Scientist: The target is a Pseudonocardiaceae coenzyme Q-binding protein with a COQ10 START domain, and the binder is a nanobody.

Target: MRSTQLWAVVPWVAPDVAFGRLVDATVFPALSEEIRSIDEARPPAPGVPRHTEWAVAFRRGVLRWTQWENIDHVRRAAVFGQVDGDFAEFGGAWRVQPEDEGCRVVFEVTYDFGIESLASAMDPIAERLLLRVAGDILRGVFGPETELRVDRDHHTTIAEVG

Starting design: QVQLVESGGGLVQAGGSLRLSCAASGITISKYFMGWYRQAPGKERELVAGIFERIGFDYYADSVKGRFTISRDNAKNTVYLQMNSLKPEDTAVYYCAAIHTGNKGLDYWGQGTQVTVSS

Predicted starting complex, target first:
């Protein structure tokens, strides 16, 4: 099981506006070449979270999963997790927090393929993919100059989106 | 009922070659991570080579890169391990495994085949 965060400070964009740009994942394929498709499998209803079906390029193939999504407009959090698919564990959130004259946008993800003998070889490759996809989304939504940070074990670095 | 049957093990001199086969029934190998693992006496089982066809990923342990080749024949539902330039340290029981990926399913293991490399 591995966890990572990618975040950006978005100056001069109100938190609600920033969050509004992130709530519909079906627009994300236009922002990242790694995303082959995201299709709505089940719309949201009271007590029933939205389901989307994802296909994302990985190595020479495609990772596929169905994910539930729960949008909390009050807390500005879009929480997600896998219903079924190629991960043993997968989930996380987009979060928007007020900061100065704008906001901080945070992508959190936790994942595990469930093949322990491959974890040291495979997990770093999966992390790079997930951070690249999240980075593509952030730069597509907030502009190509958006500066990205990765947070691992309380260590913040400038992220390269490949 | 699921069954993985290894064959092709044996005694060989250092520098020689062997080809292991793993015939699967009850599953479709393209839906699994298909791996060859080995366990020498007194050591932990280690992944030697594997095919994760769904994402086009082939894995080799550093100790066997350039010497071993994994391959598959989906029509025969069979995975192969070609082992060349064998060394005494390759001596182990070799196991075929079908590891289910995702959040549902079971893993399957063969009974193993002995490979002994004499110096």
């Amino acid at each position: 099981m591995r966890s990572t965060q990618l975040w950006a400070v978005v100056p001069w964009v109100a938190p609600d506006v920033a969050f509004g740009r992130l709530v519909d994942a079906t627009v994300f394929p236009a922002l990242s070449e790694e995303i082959r498709s995201i299709d709505e499998a089940r719309p949201p209803a009271p007590g029933v979270p939205r389901h989307t079906e994802w296909a994302v390029a990985f190595r020479r193939g495609v990772l596929r999963w169905t994910q539930w999504e729960n949008i909390d407009h009050v807390r500005r959090a879009a929480v997600f997790g896998q219903v079924d698919g190629d991960f043993a564990e997968f989930g996380g959130a987009w979060r928007v927090q007020p900061e100065d004259e704008g906001c901080r946008v945070v992508f959190e993800v936790t994942y595990d393929f469930g093949i322990e003998s491959l974890a040291s070889a495979m997990d770093p490759i999966a992390e790079r993919l997930l951070l690249r996809v999240a980075g593509d989304i952030l730069r597509g939504v907030f502009g190509p100059e958006t500066e990205l940070r990765v947070d691992r074990d309380h260590h913040t670095t400038i992220a390269e989106v490949g | 009922q699921v069954q993985l049957v290894e064959s092709g093990g044996g005694l060989v001199q250092a520098g020689g070659s062997l080809r292991l086969s793993c015939a699967a029934s009850g599953i479709t190998i393209s839906k699994y991570f298909m791996g060859w693992y080995r366990q020498a006496p007194g050591k932990e089982r280690e992944l030697v080579a594997g095919i994760f066809e769904r994402i086009g990923f082939d894995y080799y342990a550093d100790s066997v890169k350039g010497r071993f080749t994994i391959s598959r024949d989906n029509a025969k539902n069979t995975v192969y391990l070609q082992m060349n330039s064998l060394k005494p340290e390759d001596t182990a029981v070799y196991y075929c495994a079908a590891i289910h990926t995702g959040n549902k399913g079971l893993d399957y293991w063969g009974q193993g085949t002995q490979v002994t490399v004499s110096s």

Numbering sequentially along each chain, how does the nanobody sit?

Colleague: All structures and outcomes here are computed, with nothing made or measured. The binder's F33, F52, F57, Y59, I99 and T101 cover a hydrophobic target patch: loop residue I115 and helical L118, A121 and M122. Framework Y37 and L47 meet target S117. In CDR2, I55 lies against target F58, L63 and M122, while R54 forms a salt bridge with target D86. CDR3's N103 hydrogen-bonds to the target backbone. Each mutant builds on the best design so far, the template.

Scientist: What does F33->Y do?

Colleague: It ranks lower. This CDR1 phenylalanine rests on target I115 and L118, and the tyrosine mutant has no reliable pose. The added hydroxyl may suit those nonpolar neighbors poorly.

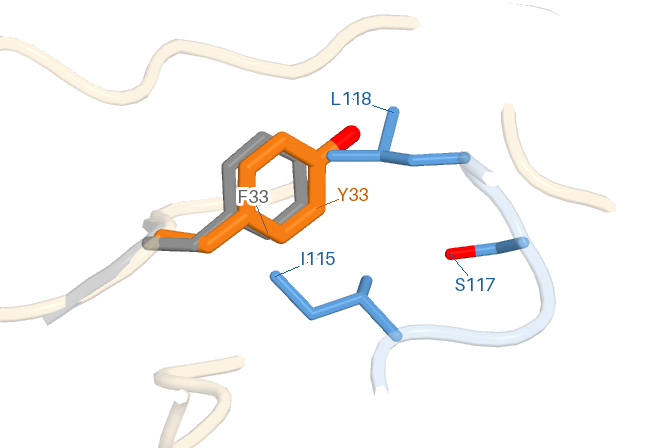
F33->Y beside target I115, S117 and L118, with the old side chain gray, the new one orange and the target blue. In every panel, a dashed line is a polar contact in that particular model; only those that persist from model to model count as bonds in the text.

Scientist: And F33->W + G56->Y?

Colleague: Predicted binding is weaker, and the pose is uncertain. Tryptophan could crowd target I115 and L118, or tyrosine could overfill the CDR2 spot where glycine grazes target R60.

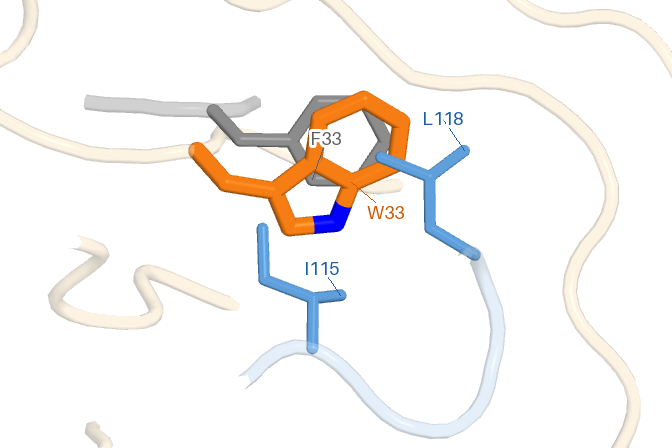
F33->W near target I115 and L118.

Scientist: How about F33->H + F52->I + G56->D?

Colleague: That ranks far lower, with no dependable pose. The rings covering target I115, L118 and M122 are replaced and a flexible glycine goes too, so no single mutation can be blamed.

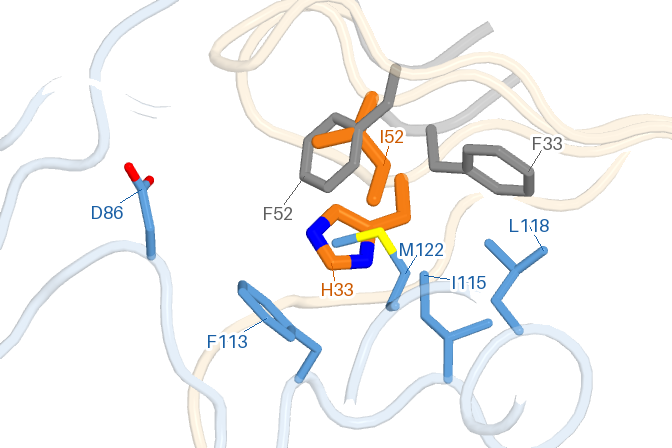
F33->H and F52->I near target I115, L118 and M122.

Scientist: What happens with T101->V?

Colleague: It is predicted to bind more tightly and becomes the template. Threonine packs against target I115, whereas valine only brushes target D86. Nearby, binder N103 gains a hydrogen bond to target G85's backbone. Replacing a hydroxyl with a methyl may let CDR3 settle differently.

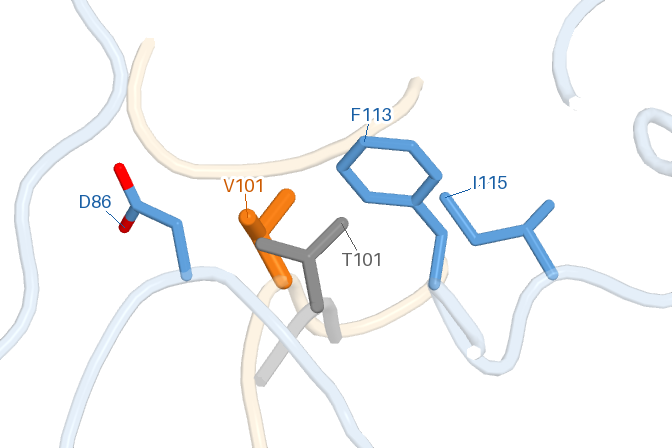
T101->V with target D86, F113 and I115.

Scientist: And I55->V + G102->N?

Colleague: Predicted binding is much weaker, and the placement unreliable. Valine shortens a side chain that reaches target F58, R59 and M122. In CDR3, G102 skims the target's G85 to A88 stretch, where asparagine may lack room. Either could matter.

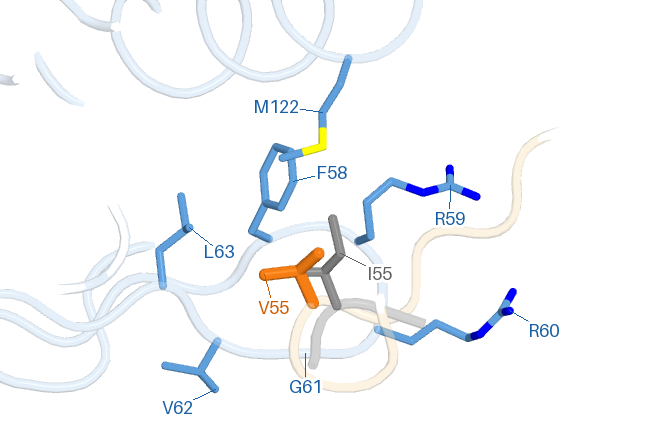
I55->V among target F58, R59, L63 and M122.

Scientist: What about R54->L + F57->Y?

Colleague: This mutant ranks far lower and has no trustworthy pose. Leucine cannot keep the salt bridge to target D86, and tyrosine adds polarity to a ring lying on target R59, L118 and M122. Their effects can't be separated.

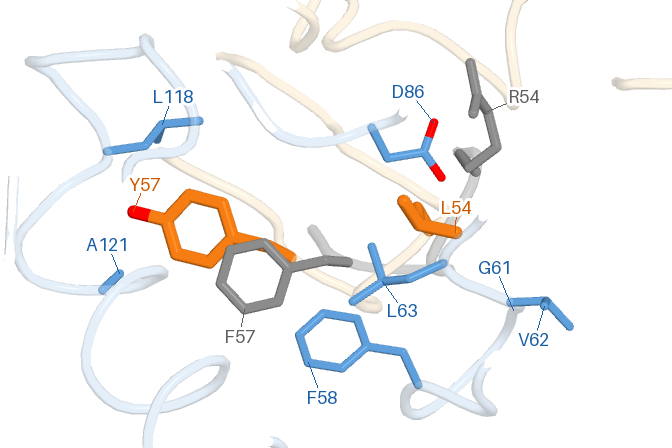
R54->L and F57->Y near target D86, L118 and A121.

Scientist: How does F52->I + G102->I fare?

Colleague: It is predicted to bind far more weakly, with its position unresolved. The ring on target I115 and M122 is gone, and a branched side chain replaces the glycine beside the target's D86 loop. Crowding there is plausible but unproven.

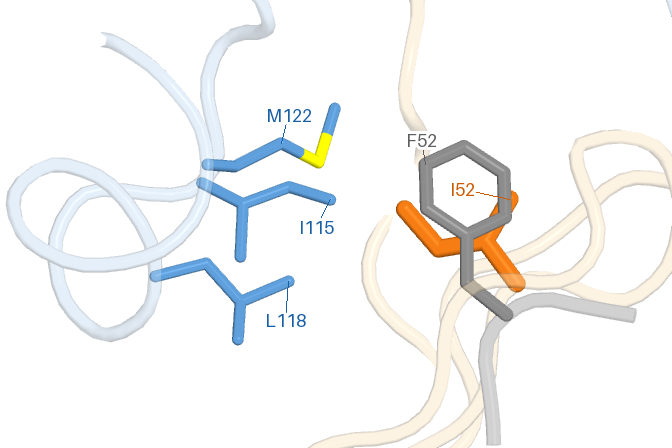
F52->I facing target I115, L118 and M122.

Scientist: And N103->A?

Colleague: It ranks lower. Asparagine hydrogen-bonds to the backbone of target V83 and G85, pairs backbone to backbone with F87 and packs on A88. Alanine has no amide and only grazes F87 and A88, which probably loosens CDR3. Binder I55 also loses target R59.

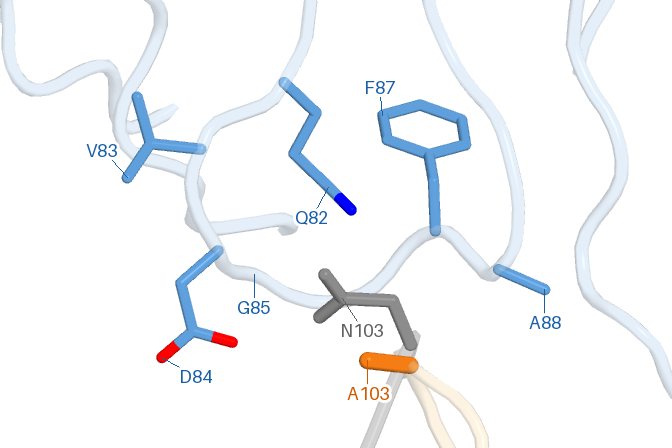
N103->A beside target V83, G85, F87 and A88.

Scientist: What does K104->L give?

Colleague: Weaker predicted binding. This CDR3 lysine lightly touches target D84, while leucine finds no lasting partner. Binder R54 gains a backbone bond with target V62, but binder N103 loses its bond to target G85. A positive charge probably suits this acidic neighborhood better.

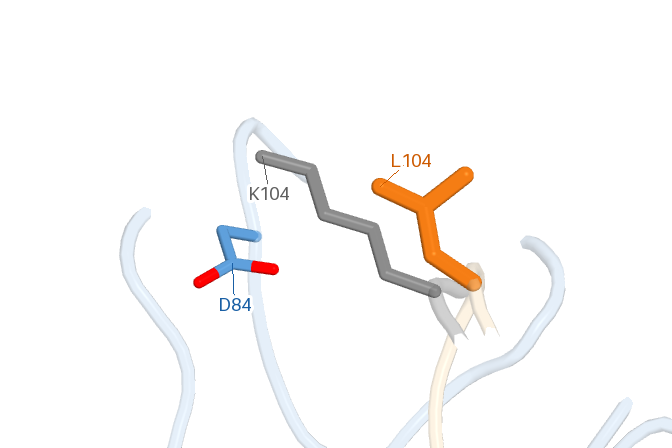
K104->L near target D84.

Scientist: And G56->E + G102->S?

Colleague: The mutant ranks much lower, without a credible pose. G56 makes a backbone hydrogen bond to target R60, and G102 lies close to the target's D86 loop. Either spot may need glycine's small size or backbone freedom.

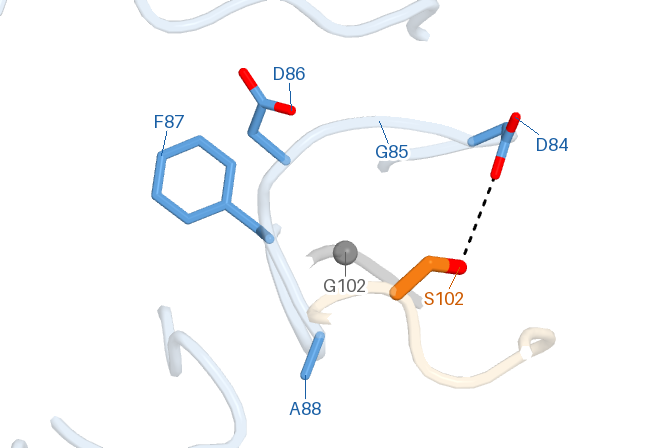
G102->S alongside target G85, D86, F87 and A88.

Scientist: What about I55->L + N103->A?

Colleague: Predicted binding is stronger, so both mutations enter the template. Leucine keeps target F58 and M122, trades R59 for L63, and bonds through its backbone to G61 as well as R60. Alanine gives up the bonds to target V83 and G85 but retains F87 and A88. Binder R54 gains a backbone bond to target V62, and binder F57 reaches target I125. Since N103->A alone ranks lower, leucine likely drives the gain, perhaps because branching farther from the backbone fits better.

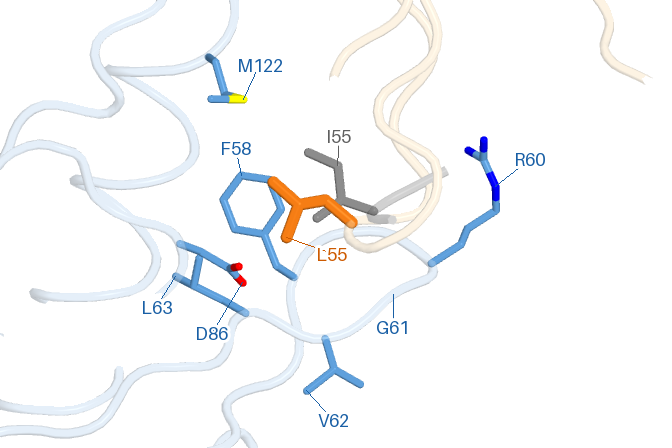
I55->L among target F58, G61, L63 and M122.

Scientist: And K31->N + F52->I + L55->M?

Colleague: This ranks higher, and all three carry forward. CDR1 position 31 has no steady partner either way. I52 keeps target M122 but leaves I115. Flexible M55 holds target F58, L63 and M122 and adds D86, keeping the backbone bond to G61 but not R60. Binder K104 gains a salt bridge to target D84, while binder F57 loses target I125 and binder A103 loses its bond to target F87. No mutation can be credited individually, but F52->I is evidently tolerated here, so its partners may explain its earlier low rankings.

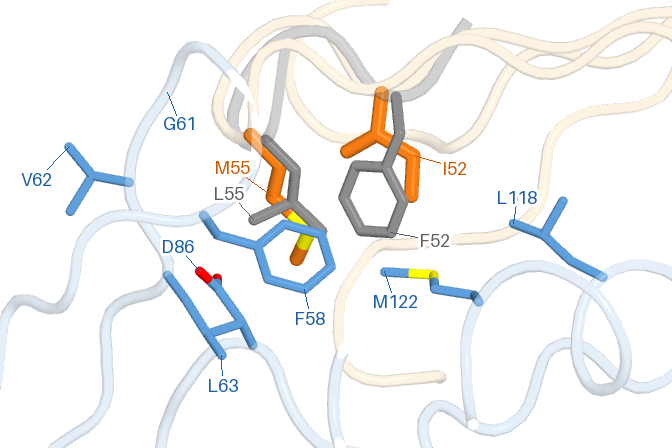
L55->M and F52->I near target F58, L63, D86 and M122.

Scientist: How does D58->S + A103->Q do?

Colleague: It is predicted to bind more weakly. In CDR2, D58 forms a salt bridge with target R60, while A103 now rests on target G114. Neither replacement holds a steady contact, and binder K104 switches from target D84 to D112. The lost charge pair may contribute, as may glutamine's bulk.

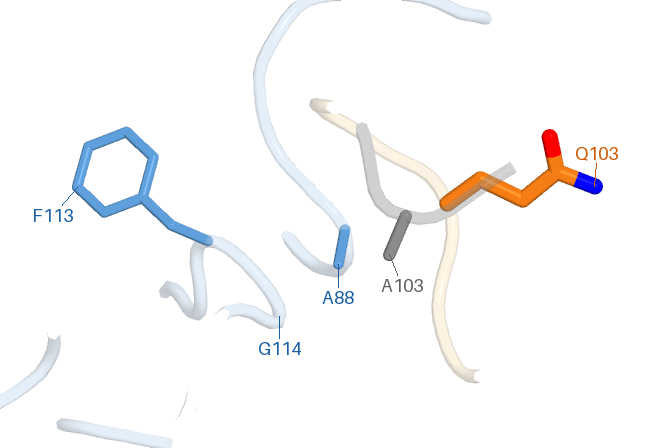
A103->Q near target A88, F113 and G114.

Scientist: And F33->L + F57->S + A103->Y?

Colleague: Predicted binding is far weaker, with no convincing pose. Both rings on target L118 disappear, and serine is probably too small to cover target F58, R59 and M122. Tyrosine also adds bulk near target G114.

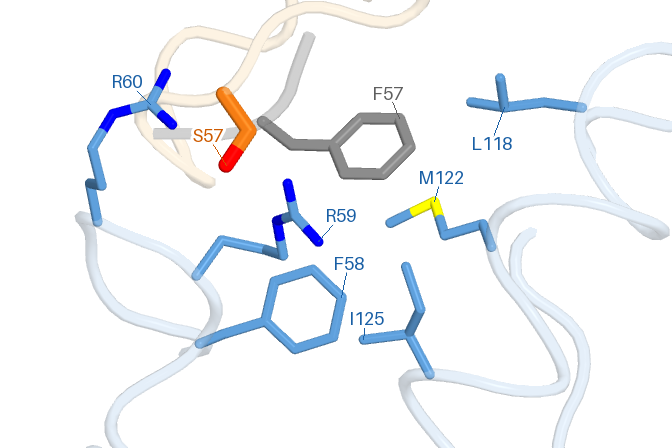
F57->S, laid onto the template's pose, near target F58, R59, L118 and M122.

Scientist: What about F33->W + F57->G?

Colleague: It ranks far lower, and its placement is uncertain. Glycine strips away the ring spanning target F58, R59, L118 and M122, and a larger ring by target I115 apparently cannot compensate.

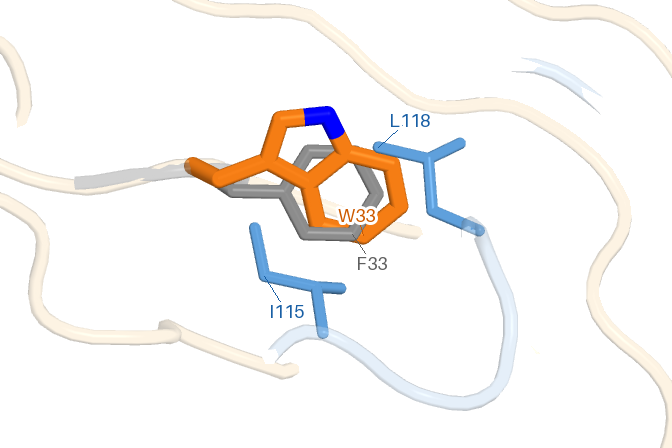
F33->W, laid onto the template's pose, beside target I115 and L118.

Scientist: And F33->I + Y59->F?

Colleague: That is predicted to bind much more weakly and lacks a reliable pose. Isoleucine replaces the flat ring on target I115 and L118. CDR2's Y59 packs on target L118 and A121, with no hydrogen bond to explain a need for its hydroxyl. That points toward position 33, without isolating it.

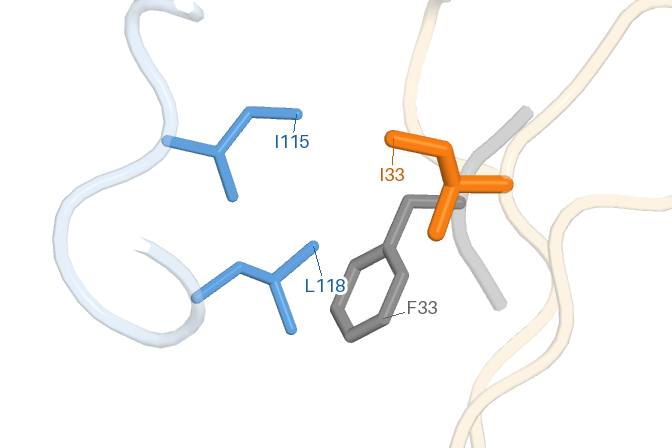
F33->I against target I115 and L118.

Scientist: Which design is best overall?

Colleague: The one carrying K31->N + F52->I + I55->M + T101->V + N103->A. It ranks far higher than the start, with a confidently predicted interface.

Final design: QVQLVESGGGLVQAGGSLRLSCAASGITISNYFMGWYRQAPGKERELVAGIIERMGFDYYADSVKGRFTISRDNAKNTVYLQMNSLKPEDTAVYYCAAIHVGAKGLDYWGQGTQVTVSS

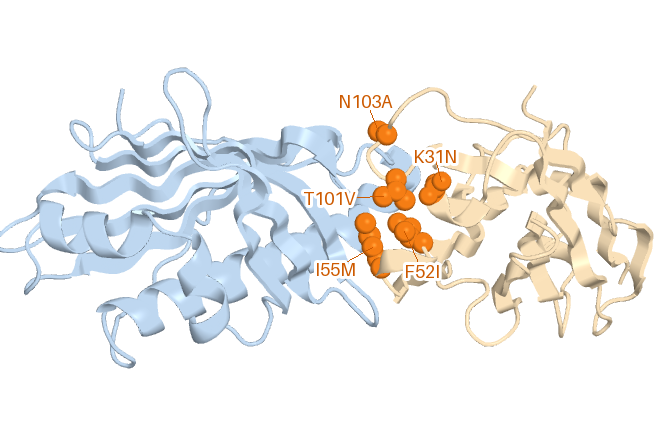
The final complex, with the target pale blue, the binder pale orange and side chains differing from the start as orange spheres.

Scientist: So what does this target want from a binder?

Colleague: The predictions favor hydrophobic cover for target I115, L118, A121 and M122, supplied by binder F33, I52, F57, Y59 and I99, with framework Y37 and L47 at target S117. At binder position 55 they favor leucine or methionine, reaching target F58 and L63 while the backbone pairs with G61, and at 101, valine over threonine. Around that core they favor complementary charges: binder R54 with target D86, D58 with target R60, and K104 with target D84.

They argue against replacing binder F33, removing the F57 ring, losing those charges, or adding side chains at G56 and G102. Binder position 103 accepts alanine alongside leucine or methionine at 55, while mutants with glutamine or tyrosine there rank lower. Only F33->Y, K104->L and N103->A rank lower as single mutations, so the other cautions rest on combinations and are less certain.